Designing a minibinder against cysteine-rich CPCC

The target is the bacterial protein cysteine-rich CPCC.

Target sequence: MIKDRIACPCCGFLTLESYGHFDLCEVCFWEDDLLQRVQPDYGGGANVPCLNEARENFRAFGACEREALECVRPPIPEEKGFA

Starting binder: MSEKELRKLIRSFKKLRKKFSPEQEEFVEKMIEKAEDMSKEEIIEELEDIREIAKEKGDVILYKLATALGAKVFIEIIEKKLEEEQ

The predicted pose of the binder on its target:
Amino acid sequence: MIKDRIACPCCGFLTLESYGHFDLCEVCFWEDDLLQRVQPDYGGGANVPCLNEARENFRAFGACEREALECVRPPIPEEKGFA
Amino acid sequence: MSEKELRKLIRSFKKLRKKFSPEQEEFVEKMIEKAEDMSKEEIIEELEDIREIAKEKGDVILYKLATALGAKVFIEIIEKKLEEEQ
């Protein structure tokens, strides 16, 4: 049984176990950096783009950054918010 | 962080659709084998160097893996220091 998951700050799917522990979202490849989450214009942390840029990137081409396009996958039903 | 947690993190990165390059596989094997022989401070310094090289090369898997490993080792350093202040 899949445990409770929380939303990735970048893509919004339920892919993370907890915030602030550098968990990696498998859908958009965002790594949860506390500083970038609380300061969404801060770039150069665990993710080269800032969170605001990563959100725009995901909407535009499906990943937090272009270098991650080969690494991402579509969300599974449990990650879409009805679990 | 224990060796089990390190292997779990590496395994989650290997679930990605893109296979690790030979260079990335060598990095992973080296870190697992040497983690007991290096101080945590030495590990963080090496991971920072690798992180910068990965950024220059555009190797996002290695960049994010090195960042996650460094953060987990740093937390272990902090936890150990808190225990020693008893």

None of these binders has been made or tested; their structures and binding effects are all predictions.

Once I61Y is introduced into the starting design, our first reference, it becomes a weaker binder in the prediction. I61, on the binder's fourth helix, rests against the target's F29 and C71. The mutant cannot be placed reliably on the target, so we can only infer that the tyrosine ring is too bulky there.

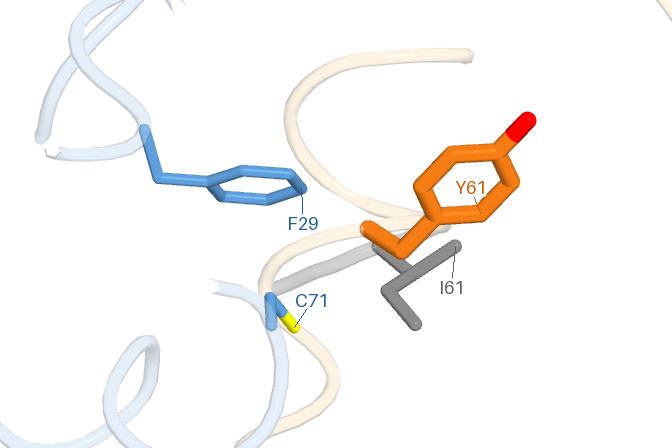
I61Y beside target F29 and C71, with the old side chain in gray, the new one in orange and target residues in blue. Dashes in these pictures mark polar contacts in a single prediction; the discussion ignores those that don't recur across predictions.

Were the binder to take on R51D and K72L, the expected result would be a large loss of binding. R51 only grazes the target's G44 and G45, as K72 does its H21, and the mutant has no dependable bound structure. Such light contacts explain little, though losing positive charge may hurt against this acidic target.

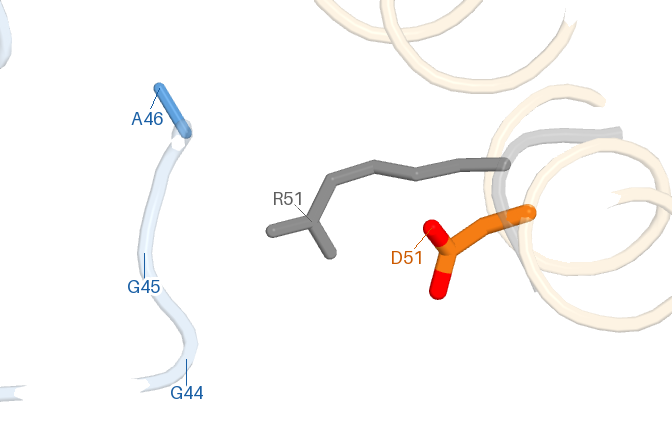
R51D, overlaid on the reference pose, with target G44, G45 and A46.

The pair K64D and A71L appears highly detrimental to predicted binding. K64 lies against the target's F29 and E31, hydrogen bonds to its N47 and forms a salt bridge with its E65, while the binder's A71 touches target F22. The mutant's placement is uncertain. Aspartate would plausibly repel both glutamates, but the larger leucine could also contribute.

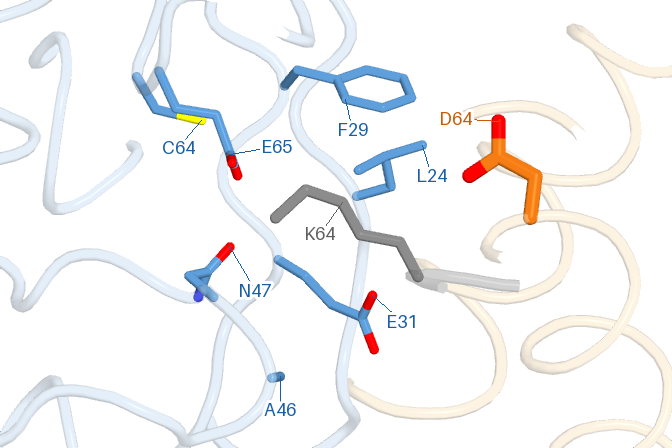
K64D, overlaid on the reference pose, with target residues including F29, E31, N47 and E65.

With Y63R in place, the design is predicted to bind much more tightly, and this mutant becomes the reference. The tyrosine, on helix 4, hydrogen bonds to the backbone of target G45 and leans on A46 and V48. Arginine keeps the V48 contact, bonds to the A46 backbone and adds salt bridges to target E65 and E67, suggesting that a long, positive side chain suits this acidic patch.

Elsewhere, the binder's K15 gains a salt bridge to target D23 and hydrogen bonds to the backbone of target T15 and L24. Binder F13 and I61 lose touch with target L24 and C71, respectively.

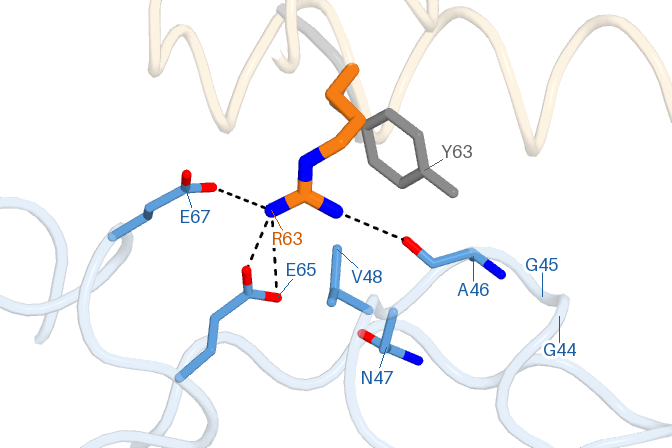
Y63R with target residues including A46, V48, E65 and E67.

Adopting L16I would bring a predicted loss of binding. L16, on the binder's first helix, nestles against the target's L24 and F29, whereas isoleucine only skims L24 and E31. The two side chains are the same size, but isoleucine branches closer to the backbone, which seems to leave this hydrophobic patch poorly covered.

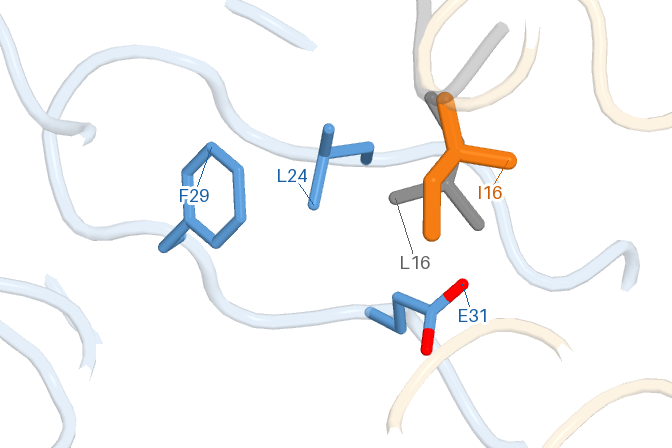
L16I with target L24, F29 and E31.

Together, V60R and K64H look very damaging to modelled binding. V60 sits against the target's F29 and E67, while K64 engages its F29, E31, N47 and E65. No trustworthy arrangement emerges for the mutant. Histidine lacks lysine's reach and usually its charge, and arginine may crowd the valine's site, but their effects cannot be separated.

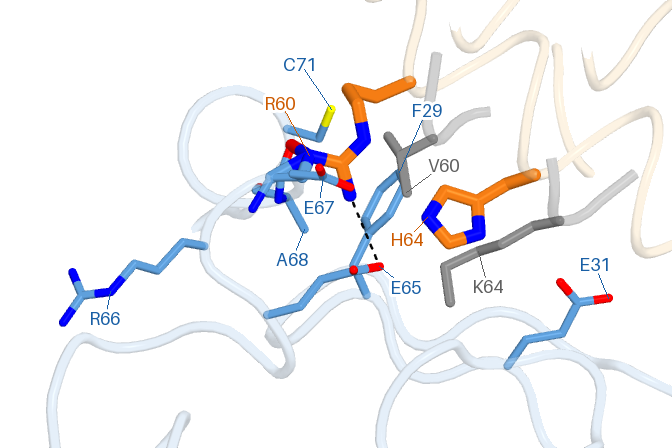
V60R and K64H with target residues including F29, E31, E65 and E67.

Once K19H and A68G are introduced, the design becomes a tighter binder by prediction, and both are carried into the new reference. On helix 1, K19 touches target F29 and hydrogen bonds to the backbone of target C71; histidine lies against both. In the loop before helix 5, A68 contacts target F22, while glycine only brushes F22, E31 and A46.

The binder also gains a salt bridge from R11 to target E17, and its S12 settles against target D23 with a hydrogen bond. It loses K64's bond to the target's F29 backbone, and the contacts of T67 and A71 with target A46 and F22. Helix 1 may be better seated, though neither mutation can claim that alone.

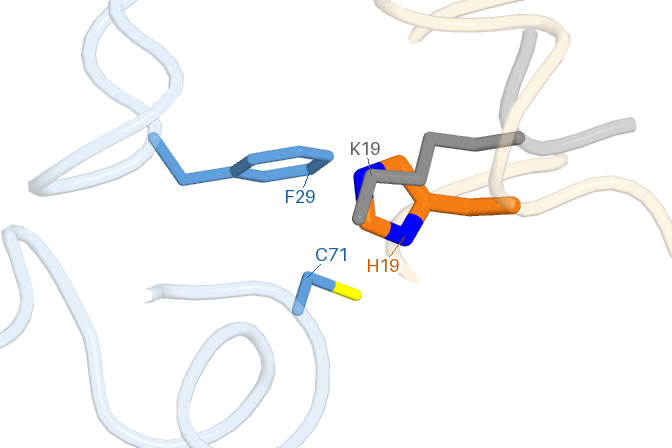
K19H with target F29 and C71.

Were the binder to acquire R11K and K15A, computed binding would fall sharply. Lysine at 11 preserves the salt bridge to target E17, though it sits near the target's like-charged R5. Alanine at 15 retains only a contact with target E26, giving up the D23 salt bridge and the ties to T15 and L24. New hydrogen bonds from binder K8 and H19 do not compensate. Losing K15 is the likelier cause, but it is not tested alone.

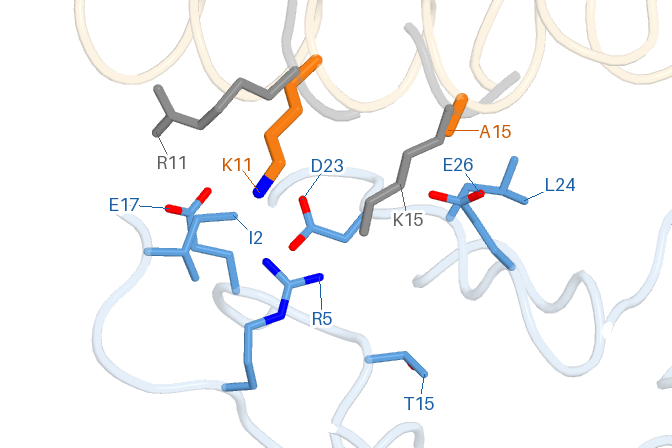
R11K and K15A with target residues including R5, E17, D23, L24 and E26.

K8H with L69F appears detrimental to binding in the prediction. K8 hardly reaches the target's E17 and S18, and histidine settles against its H21 instead. On helix 5, phenylalanine keeps L69's contacts with target F22 and E31, including the backbone hydrogen bond. The cost may lie along helix 1, where S12 loses target D23, K15 loses its bond to target T15, and R11 nears the target's positive R5.

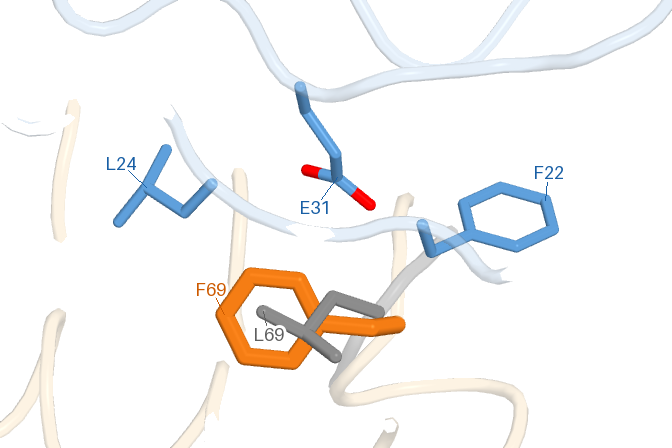
L69F with target F22, L24 and E31.

With I61Y and K64I introduced, the binder is expected to be far weaker. In the reference, I61 touches target F29 and C71, while K64 lies along target L24 and F29, pairs with E31 and hydrogen bonds to N47. The mutant's binding mode is unresolved. I61Y was already unfavorable alone, and isoleucine at 64 probably adds to the harm, since its side chain can make neither polar interaction.

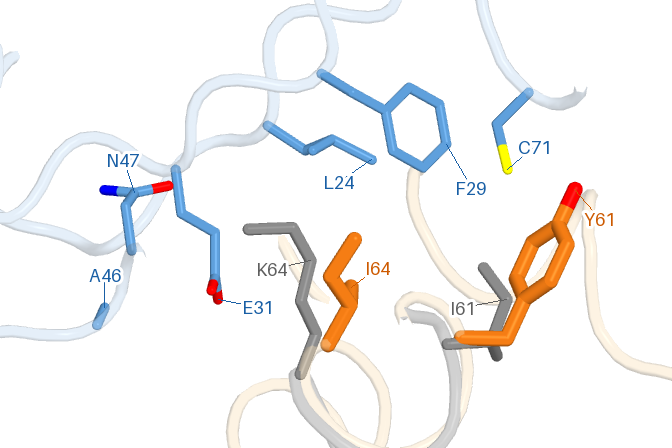
I61Y and K64I with target residues including F29, E31, N47 and C71.

Taking on L9M would reduce predicted binding. Leucine and methionine at this helix 1 position both make only glancing contact with the target's H21, so the contacts do not explain the result.

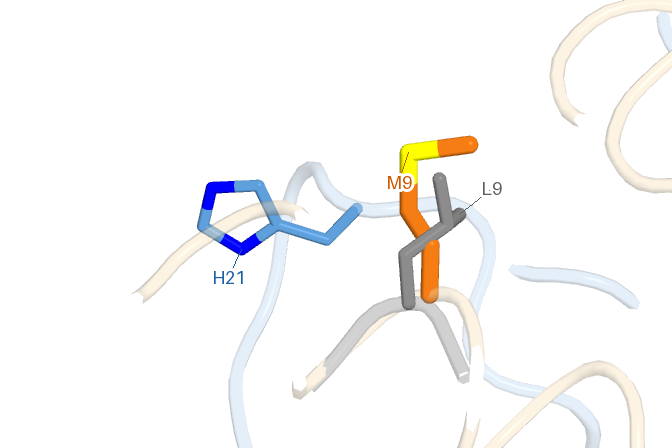
L9M with target H21.

I32V together with L62M appears beneficial to computed binding, making this mutant the reference. Neither position, on helices 2 and 4 respectively, touches the target consistently before or after. The binder's K15 is no longer close to target R5, while R63 loses its salt bridge to target E67. A subtle repacking of the binder could be responsible, but the contacts give no clear explanation.

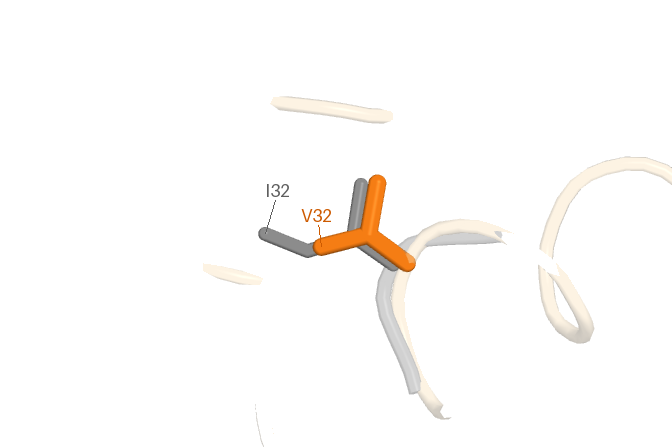
I32V, with no target residue close enough to be drawn.

Once E3K and L16I are made, the modelled binder becomes weaker. Position 3 has no lasting contact with the target in either form. At 16, isoleucine again gives up leucine's fit against target L24 and F29, leaving a faint touch on L24, which makes it the probable cause.

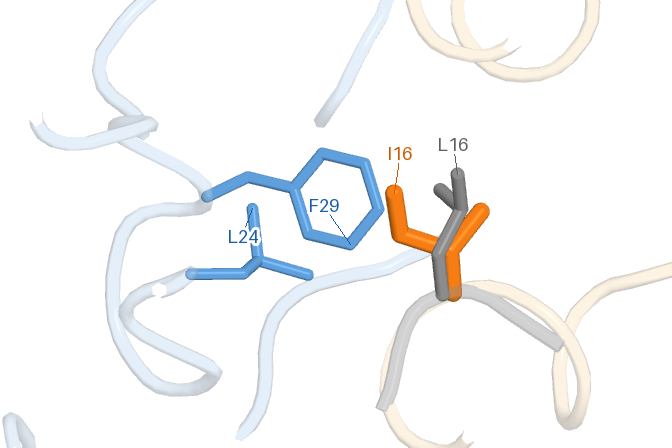
L16I with target L24 and F29.

Were L16I paired with E23S instead, the predicted result would also be a loss of binding. The binder's position 23, on helix 2, makes no stable target contact as glutamate or serine, and isoleucine at 16 scarcely reaches target L24. The agreement among the L16I mutants suggests that leucine's shape matters here.

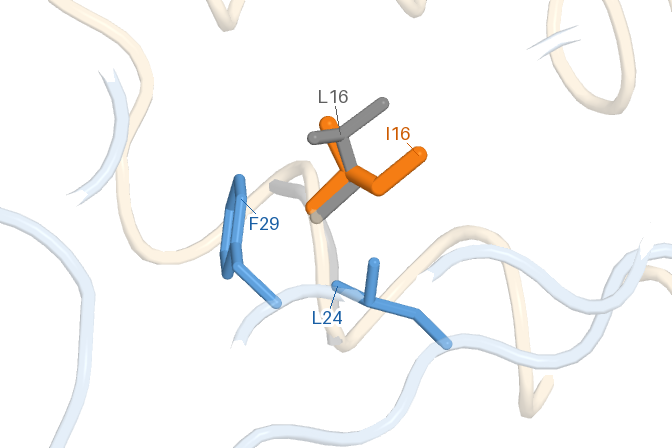
L16I beside the target's L24 and F29.

The combination of K15E and R63E appears severely detrimental to predicted binding. In the reference, K15 forms a salt bridge with target D23, and R63 with target E65. The mutant cannot be positioned with any certainty. Reversing both charges presumably turns attraction into repulsion at two separate parts of the interface.

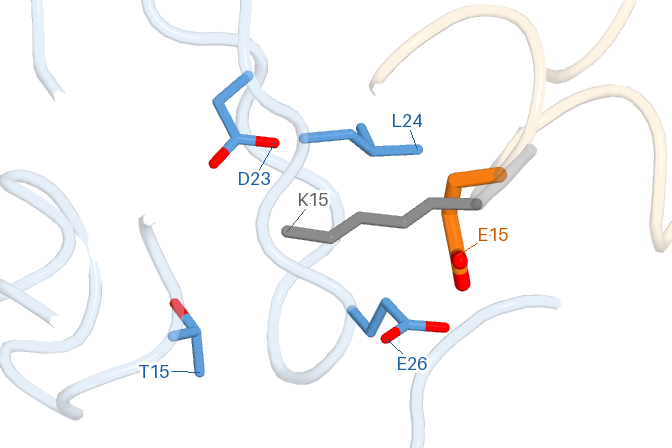
K15E, overlaid on the reference pose, with target T15, D23, L24 and E26.

After F20A and R51K are introduced, the design is predicted to bind more weakly. Neither site holds a steady target contact before or after. Yet binder L16 loses target L24 and F29, and S12 loses its hydrogen bond to target D23, while binder K8 and L9 meet target H21. Perhaps F20, in the loop after helix 1, helps position that helix, although R51K on helix 3 may also play a part.

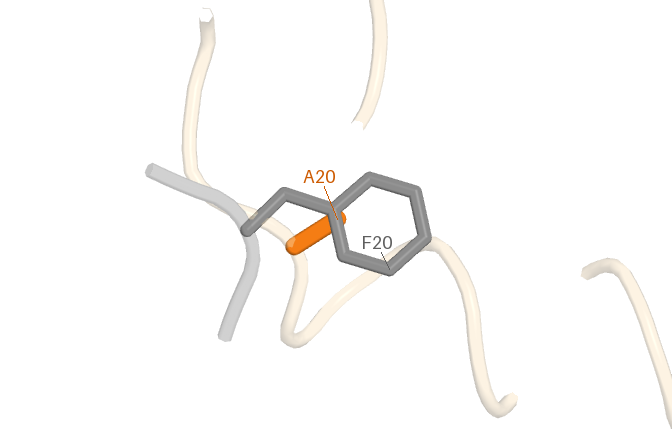
F20A, with no target residue near enough to be shown.

Were the binder to take on H19I, a large loss of binding would be expected. Isoleucine touches the same target residues as histidine, F29 and C71, and the binder's K15 moves back near target R5. These contacts hardly account for so large a drop. One possibility is that a flat, polar ring fits this spot better than a branched hydrocarbon.

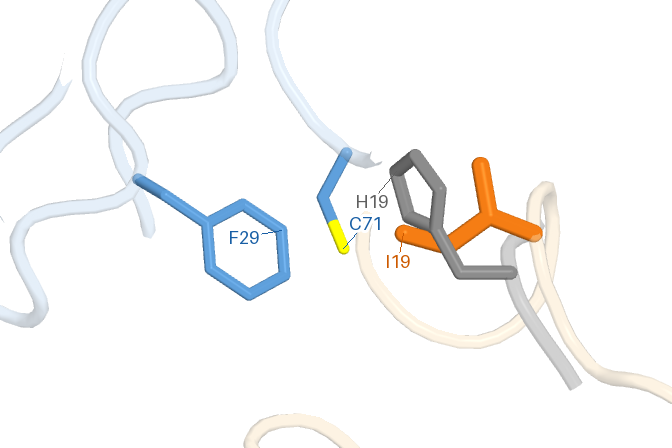
H19I with target F29 and C71.

L9F appears harmful to modelled binding. Where leucine only brushes target H21, phenylalanine presses against H21 and F22, and the binder's K8 also reaches H21. The added contacts do not explain the loss, but since methionine is unfavorable too, this position may tolerate longer side chains poorly.

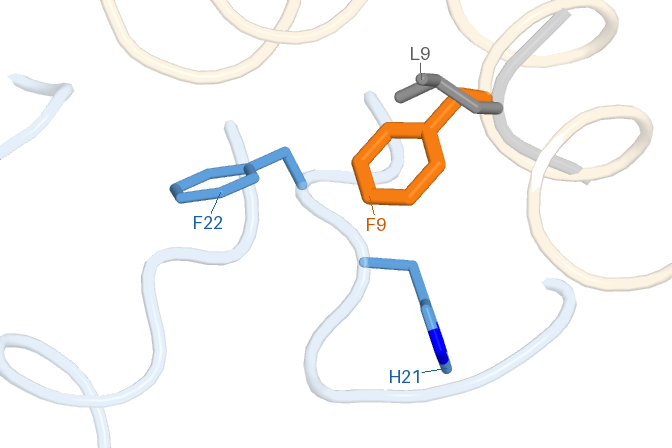
L9F with target H21 and F22.

The best design overall carries K19H, I32V, L62M, Y63R and A68G. It is predicted to bind far better than the starting design, with a confidently modelled interface.

Final binder: MSEKELRKLIRSFKKLRKHFSPEQEEFVEKMVEKAEDMSKEEIIEELEDIREIAKEKGDVIMRKLATGLGAKVFIEIIEKKLEEEQ

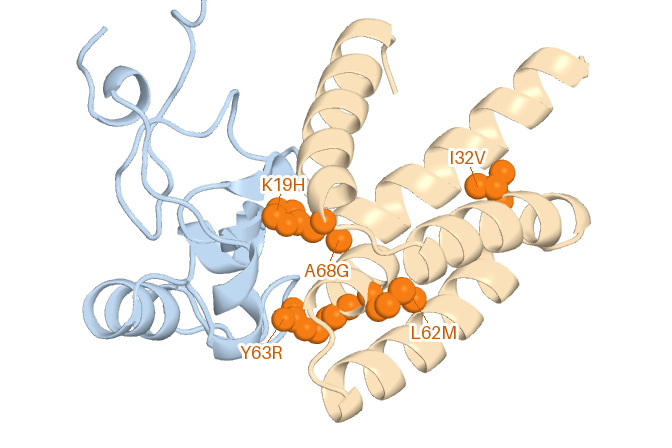
The final complex, with the target in pale blue, the binder in pale orange and side chains that differ from the start as orange spheres.

The predictions favor a binder that covers the target's hydrophobic L24 and F29 and meets the surrounding acidic residues with long, positive side chains. On the binder's helix 1, R11, K15 and K18 pair with target E17, D23 and E26, respectively. K15 also hydrogen bonds to the target backbone, and the small, polar S12 to target D23. On helix 4, R63 pairs with target E65, while K64 pairs with target E31 and bonds to N47. Arginine at 63 is the one gain traced to a single mutation.

For the hydrophobic contacts, shape seems to count for more than bulk. The predictions favor leucine at 16, histidine at 19 and isoleucine at 61, which gather with the binder's V60 around target F29, while binder L69 and K72 cover target F22. They also favor keeping G68, V32 and M62, whose individual contributions are unknown.

They argue against removing or reversing the positive charges at binder positions 15, 63 and 64, although those changes were only tried in double mutants. They also disfavor isoleucine at 16 or 19, tyrosine at 61, and methionine or phenylalanine at 9, even when the new side chain touches more of the target.